A tyrosine on a loop, with two arginines on nearby strands, is the landmark of this site on a DUF4397 domain-containing protein from Bacteroidota. The starting design was a helical minibinder of 64 residues.

Target sequence: MMKNFLLGIVACTLLLGSCKKDSGSTKSNPKGLSDNSFKIIKPDGSEQTVTISNVSMVTNNEFSYIARFSVGAASTYDRVAVGFSSMPADGEYPVMQPPNGHTSELPAGKAQQNTTFDGVNYFTTTASSGVVTISTVNGKKKVTFENLELSKIGTVVAGGTDLPVGSKITGVIVQP

Starting binder: MTEEEFVRILVEKAGVSEDDAKYLFRSSGDWGYDSEELAEILADLDSPRYKLFMNYYEYFIKKR

The predicted pose of the binder on its target:
Amino acid sequence: MMKNFLLGIVACTLLLGSCKKDSGSTKSNPKGLSDNSFKIIKPDGSEQTVTISNVSMVTNNEFSYIARFSVGAASTYDRVAVGFSSMPADGEYPVMQPPNGHTSELPAGKAQQNTTFDGVNYFTTTASSGVVTISTVNGKKKVTFENLELSKIGTVVAGGTDLPVGSKITGVIVQP
Amino acid sequence: MTEEEFVRILVEKAGVSEDDAKYLFRSSGDWGYDSEELAEILADLDSPRYKLFMNYYEYFIKKR
């Protein structure tokens, strides 16, 4: 019924992932993703693709890309944050959680990735052995990551619903 | 919101130690929270956004 009209929007989204000209650089987007989007891949194989509405950069003791988006009804400041010890050069950065959970203690050559999604906080642990890749396209840094496992932080659920254990995130964040 | 205002609210209203509140304020900047967002978060200590923000405190700051 009403969902049939929404399916048309989803179909258009899937077609965008097939563009042969979307990559003029040496680094291609993860399959099926446009710039400034990510998908959650659940253990049962189902996927949810999300468009990032805003990207900002934070420069304090270290450097972070903050990708903001909105899912669900609650205003919970949903975001994907990818942090580095300093402005990252192009390359691959294995993911880890810093010893005290603070990005300020992140070693050079590593990335930290945290996600707030639908009212729940997640991090990617060292055990996931995932990588974040930095490349430069048309003078802008592009952050890509594939199949990073999401681990729930504590037990707080603020208006949304937990992702199933084993859910992963794949995404493309482009410098603003 | 200034660090002084942030710290005072958490110490007085949430029972957070002064040292932890200072640490949390600095960490929030690294996590991309700006002054306006922090003010909105601390305006309602029963809100979902406050609970989620304090989840970072409980997991990363309080445990250290």
């Amino acid at each position: 019924m009403m969902k049939n009209f929404l399916l048309g929007i989803v179909a258009c989204t899937l077609l965008l992932g097939s563009c042969k000209k979307d990559s003029g650089s040496t680094k291609s987007n993860p399959k099926g993703l446009s710039d400034n989007s990510f998908k959650i891949i659940k253990p049962d194989g189902s996927e949810q693709t999300v468009t990032i509405s805003n990207v900002s950069m934070v420069t304090n003791n270290e450097f972070s890309y903050i990708a903001r988006f909105s899912v669900g009804a609650a205003s919970t400041y949903d975001r994907v944050a990818v942090g580095f010890s300093s402005m990252p050069a192009d390359g691959e950065y294995p993911v880890m959680q810093p010893p005290n959970g603070h990005t300020s203690e992140l070693p050079a050559g590593k990335a930290q990735q945290n996600t707030t999604f639908d009212g729940v906080n997640y991090f990617t642990t060292t055990a996931s052995s995932g990588v974040v890749t930095i490349s430069t396209v048309n003078g802008k840094k592009k952050v890509t990551f594939e199949n990073l496992e999401l681990s729930k932080i504590g037990t707080v659920v603020a208006g949304g619903t937990d992702l199933p254990v084993g859910s992963k995130i794949t995404g493309v964040i482009v410098q603003p | 919101m200034t660090e002084e205002e942030f710290v005072r609210i958490l110490v007085e209203k949430a029972g957070v130690s002064e040292d932890d509140a200072k640490y949390l304020f600095r960490s929030s900047g690294d996590w991309g929270y700006d002054s306006e967002e922090l003010a909105e978060i601390l305006a309602d200590l029963d809100s979902p956004r406050y609970k989620l923000f304090m989840n970072y405190y409980e997991y990363f700051i309080k445990k250290r």

All structures here were predicted, and every change in binding reflects a computed assessment of the modelled interface, not a measurement.

In the starting model, the binder's third helix met that tyrosine, Y77, and the arginines, R68 and R79. Its second helix lay by the target's E62 and H102, while its fourth ran across the target's N121, F123 and I153. Each candidate was made from the best design so far and compared with it.

The first candidate, Y33->F/Y59->L, was expected to hurt binding badly. The binder's Y33 had rested against the target's R79, and its Y59 against F123 and I153. The mutations removed a hydroxyl from one and the whole aromatic ring from the other. No reliable binding pose emerged, so neither could be singled out.

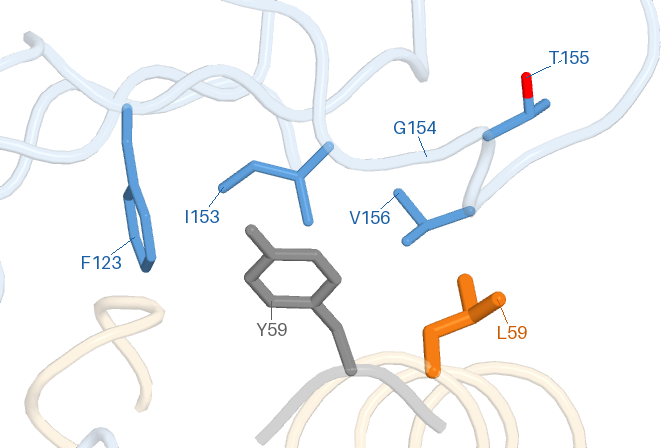
Y59->L beside the target's F123 and I153, with the old side chain in gray, the new one in orange and target residues in blue. Throughout, dashed lines are the polar contacts of just the one model drawn; the text goes by what most predictions agree on, which may be fewer bonds.

With N55->S, computed binding went down. On the binder's fourth helix, N55 had hydrogen-bonded to the target's N121 and the backbone of I153, and touched V156. Serine kept only the bond to N121, which suggests it was too short to span both sides of this spot.

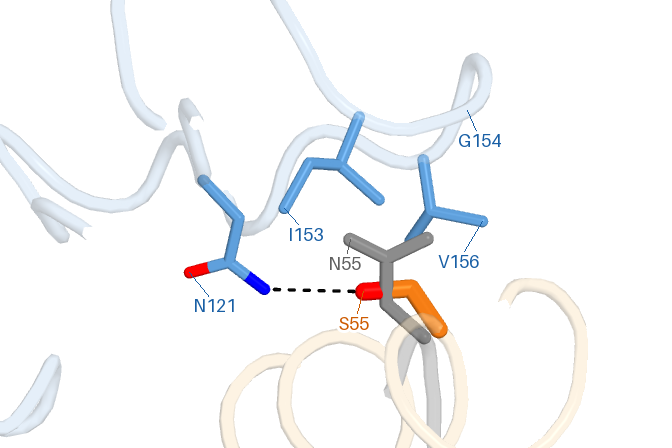
N55->S with the target's N121, I153, G154 and V156.

G32->L/F60->Y sent computed binding sharply down. G32, in a binder loop, had made a backbone hydrogen bond to the target's R68, and F60 had nestled among the target's Q97, G101, F123 and I153. A side chain on the glycine might strain the loop, and an added hydroxyl might crowd the ring's seat, but the complex was too uncertain to tell.

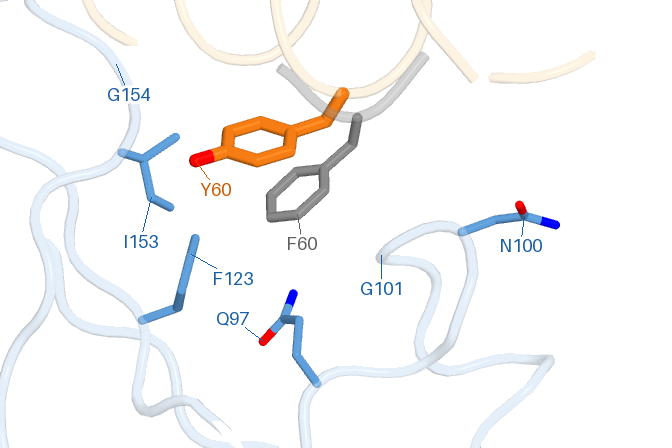
F60->Y near the target's Q97, G101, F123 and I153, with the variant laid onto the earlier pose.

For G32->Y/R49->D, the prediction was a large loss of binding. Besides putting a ring on the loop glycine, this shortened the binder's R49 and reversed its charge. That arginine had lain against the target's Y77 and hydrogen-bonded to it and S75, a reach aspartate probably could not match. The model found no convincing placement for the binder.

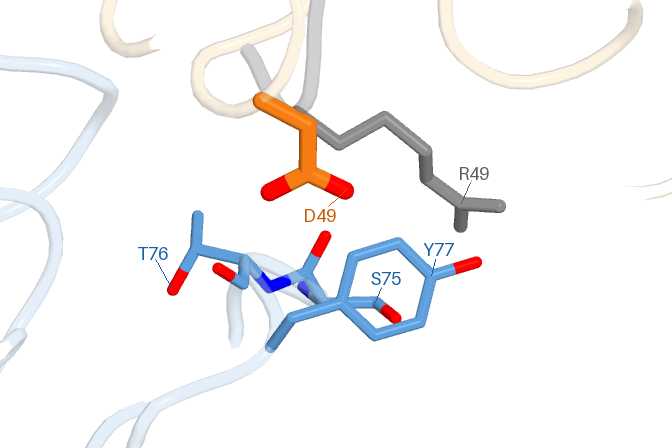
R49->D by the target's S75, T76 and Y77, with the variant superimposed on the earlier pose.

Y33->G left computed binding about the same. The binder's loop lost its ring against the target's R79, and the glycine only grazed V58. Hydrogen bonds from the binder's G32 to R68 and E40 to Y77 disappeared, while its R49 gained one to the target's T76 backbone and its Y56 one to Q112. The ring seemed dispensable, perhaps because other contacts compensated. The starting design remained the best so far.

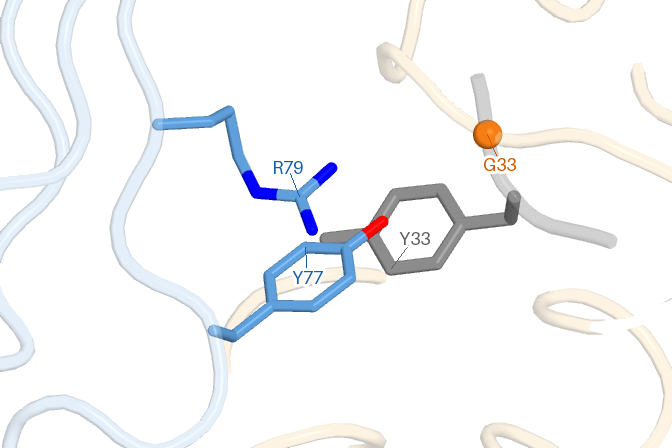
Y33->G next to the target's Y77 and R79.

Computed binding fell steeply with D30->H/N55->K. The binder's D30 had sat close to the target's E62, so removing its negative charge might have eased a repulsion. Lysine at 55, however, can only donate hydrogen bonds, whereas the original amide could also accept them. With no trustworthy pose, the two effects could not be separated.

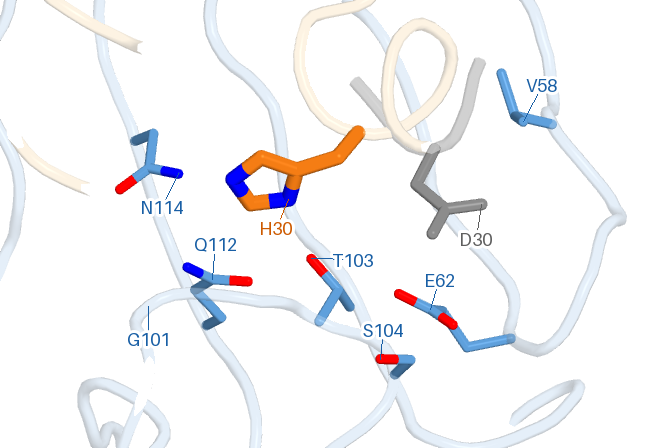
D30->H near the target's E62, T103 and S104, with the variant placed on the earlier pose.

L52->D/M54->Q was expected to hurt a great deal. In the binder's fourth helix, L52 had contacted the target's T76, G119, V120, N121 and A158, with a backbone hydrogen bond to N121. Aspartate touched only V156. Binder position 54 made no lasting target contact before or after, so replacing a well-packed hydrophobic side chain with a charge was the likelier cause, though it was not tested alone.

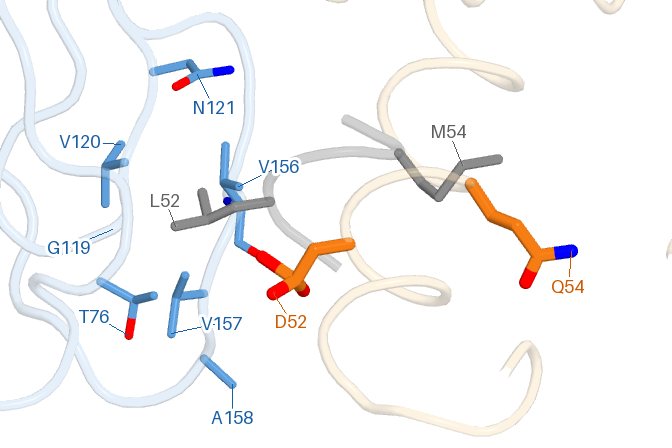
L52->D/M54->Q with the target's G119, V120, N121, V156 and A158.

Y23->R/Y59->H was expected to help. On the binder's second helix, arginine kept the tyrosine's contact with the target's H102 and added a hydrogen bond to it. Histidine at 59 still offered a flat ring to the target's F123 and I153. Elsewhere, the binder's Y56 gained a hydrogen bond to T116 and its R49 lost one to S75, but that exchange had also accompanied N55->S and so could hardly explain the gain. Both mutations were carried forward, with the credit undivided.

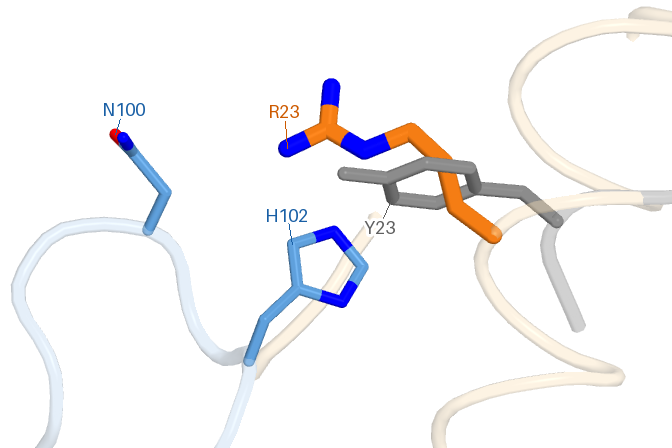
Y23->R beside the target's N100 and H102.

W31->S drove computed binding far down. In the best design so far, this tryptophan on the binder's second helix only brushed the target's I66, R79, A81, T103, Q112 and N114. Yet with serine the binder had no dependable pose. Even a loosely fitted side chain may have supplied nonpolar bulk that a small polar one could not.

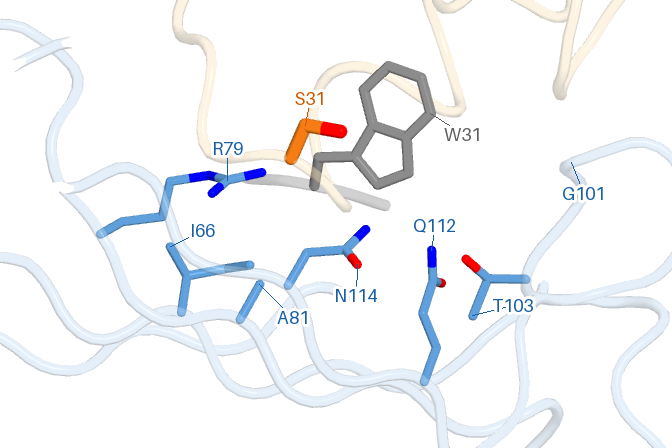
W31->S among the target's I66, R79, A81 and N114.

With N55->Q/K63->N, computed binding went up. By this stage the binder's N55 merely leaned on the target's G154. Glutamine, one carbon longer, kept that contact and hydrogen-bonded to both N121 and the backbone of T155. Binder position 63, in the terminal loop, had no steady partner either way. The longer amide was therefore the more plausible source of the gain, although the pair was not tested separately. Both mutations were kept.

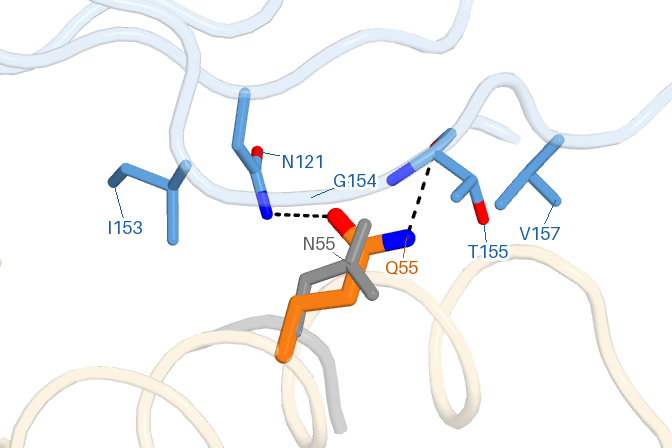
N55->Q with the target's N121, G154 and T155.

The single mutation W31->L raised computed binding. Leucine preserved the backbone hydrogen bond to the target's R79 and settled against N114. Neighboring binder residues regained hydrogen bonds: S27 to the target's H102, D30 to S64 and G32 to R68. Taken with the serine result, this suggested a spot that needs a hydrophobic side chain but accommodates a medium one better than tryptophan. This candidate became the best design so far.

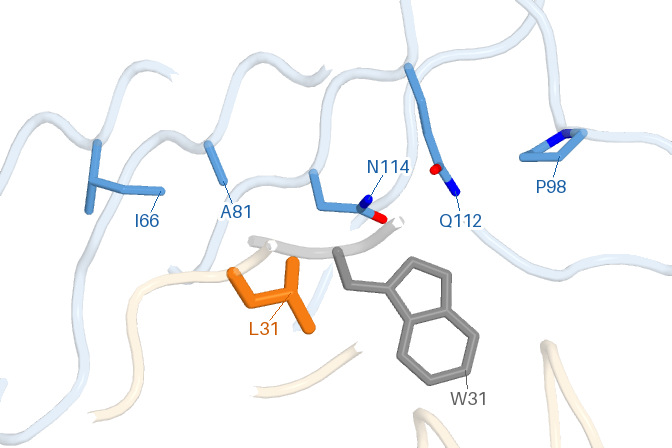
W31->L by the target's I66, A81 and N114.

F60->P/R64->Y was predicted to weaken binding severely. It took away the binder's ring amid the target's Q97, G101, F123 and I153, substituting a residue that tends to disrupt helices. It also removed the binder's last arginine, which had touched the target's N100 and formed a salt bridge with E105. Either loss could explain why no credible complex was found.

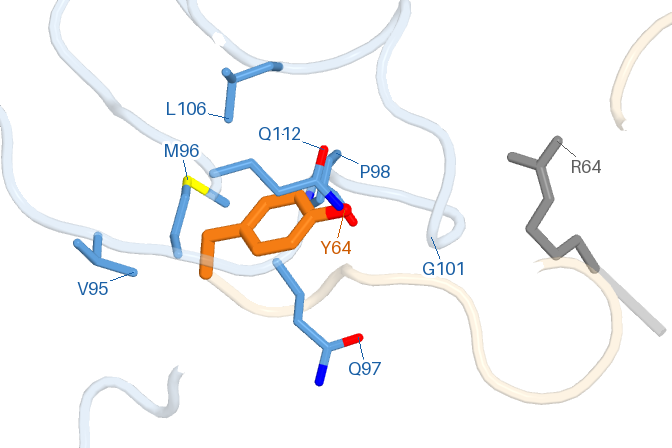
R64->Y near the target's Q97, P98, G101 and L106, with the variant laid onto the earlier pose.

A large drop in computed binding followed L52->H/Y56->K. The binder's L52 had fitted against the target's G119, N121 and V157. One helical turn along, Y56 had covered the target's N121 and I153 and hydrogen-bonded to T116 and N121. A polar ring and a flexible, charged chain probably suited this snug patch poorly, though the pose was too uncertain to show how.

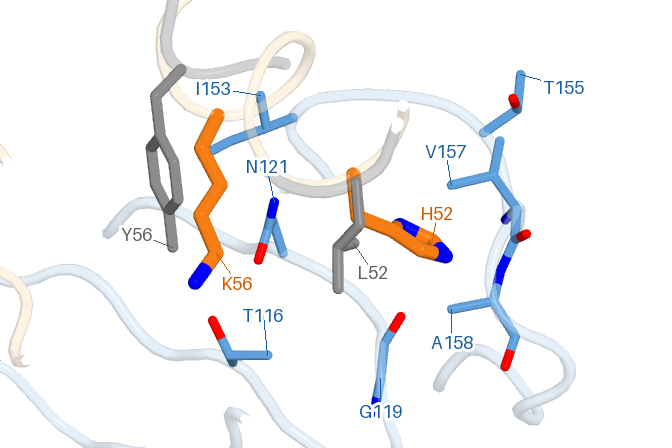
L52->H/Y56->K near the target's T116, N121, I153 and V157, with the variant set on the earlier pose.

L52->T/F60->S was also expected to hurt greatly. Threonine still touched and hydrogen-bonded to the target's N121 but no longer reached G119 or V157. Serine lost the phenylalanine's hold on the target's F123 and I153 and just skimmed N100 and G101. The binder shifted, and its R23 and S27 lost contacts with the target's H102. Shrinking two hydrophobic residues on the fourth helix apparently unsettled the second helix as well.

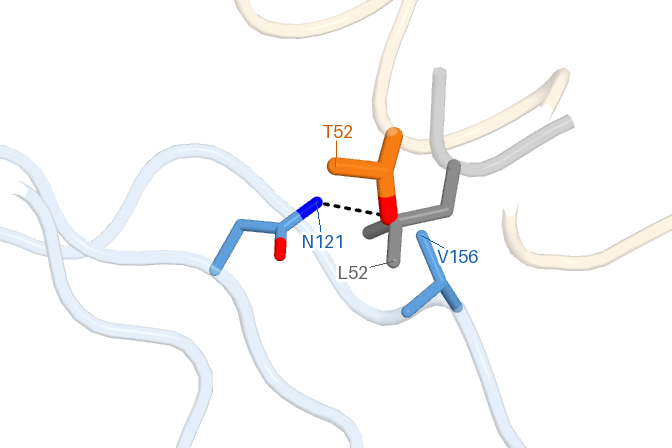
L52->T with the target's N121 and V156, with the old binder laid onto the new pose.

Under E40->I/H59->I, computed binding plunged. Isoleucine could not make the hydrogen bond that the binder's E40 had formed with the target's Y77, nor present a flat face to F123 and I153 as H59 had. No pose was well supported. As in the first candidate, an aliphatic residue at 59 accompanied a loss, but again with a second mutation present.

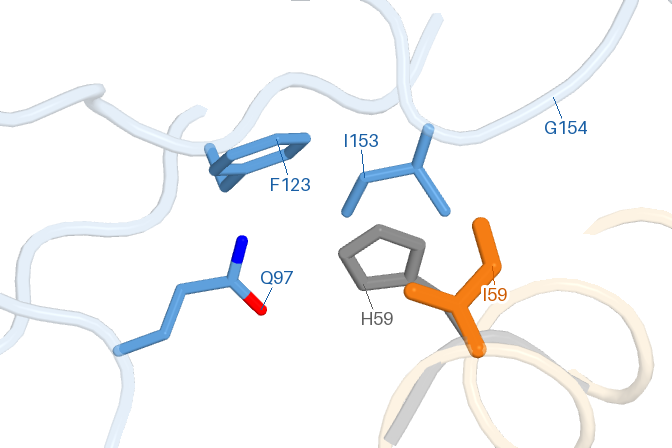
H59->I beside the target's F123 and I153, with the variant superimposed on the earlier pose.

E37->D brought computed binding down a long way. From the binder's third helix, glutamate had formed salt bridges with both of the target's arginines, R68 and R79, while touching Y77. Aspartate kept R68 and Y77 but lost R79, and the binder's L31 also came away from the target's N114. The charge was unchanged, so the side chain's reach appeared to matter.

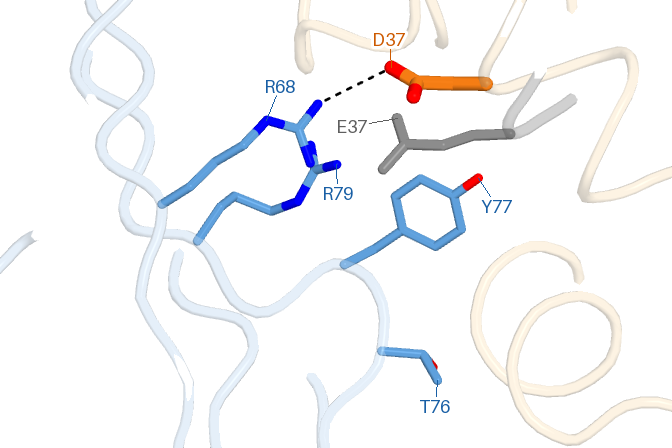
E37->D with the target's R68, Y77 and R79.

E37->R/E40->K was expected to do heavy damage to binding. Both glutamates on the binder's third helix became positively charged, giving up the salt bridges and the hydrogen bond to the target's Y77. The binder could not be placed with any certainty, consistent with repulsion from the target's R68 and R79.

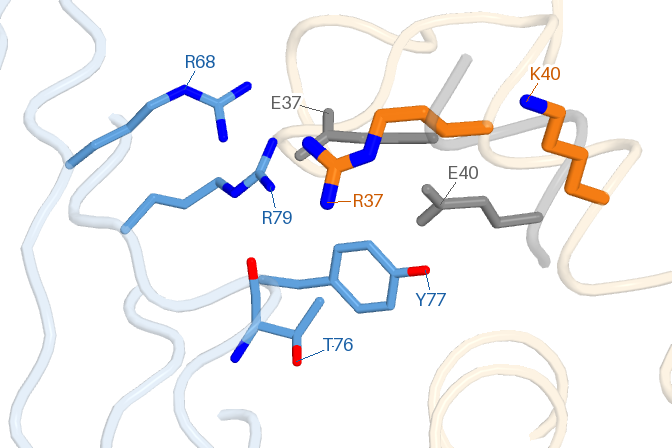
E37->R/E40->K near the target's R68, Y77 and R79, with the variant placed on the earlier pose.

The best design overall carried Y23->R/W31->L/N55->Q/Y59->H/K63->N. Its computed binding was far above that of the start, and its interface was modelled with confidence.

Final binder: MTEEEFVRILVEKAGVSEDDAKRLFRSSGDLGYDSEELAEILADLDSPRYKLFMQYYEHFIKNR

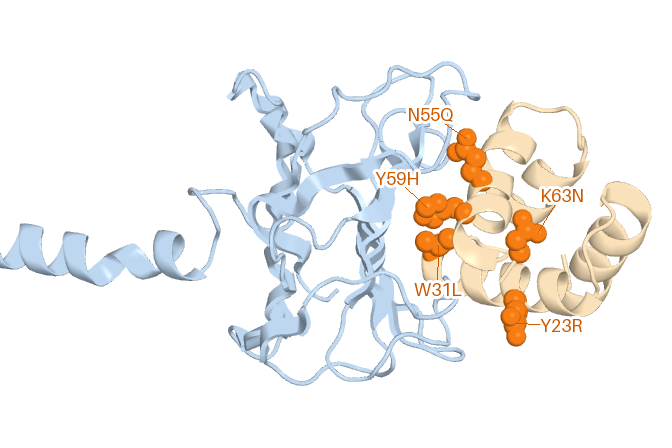
The final complex, with the target in pale blue, the binder in pale orange and the side chains that differ from the start as orange spheres.

For this target, the predictions favor a glutamate at binder position 37, long enough to reach both R68 and R79, and a medium hydrophobic residue such as leucine at 31, against the target's N114. At 55 they favor an amide that links the target's N121 to its nearby backbone, with glutamine in the best design. These positions have the clearest evidence, since each was also mutated alone.

Paired mutations give more tentative support to keeping the binder's L52, Y56 and F60 along the target's N121, F123 and I153, with a flat ring beside them at 59. They also favor arginine at 23 against the target's H102, glycine at 32 in the loop, and the binder's E40 and R49 around the target's Y77. The ring at binder position 33 appeared optional in the starting design. The predictions argue against shortening 37 or 55, making 31, 52 or 60 small and polar, and bringing positive charge toward the target's pair of arginines.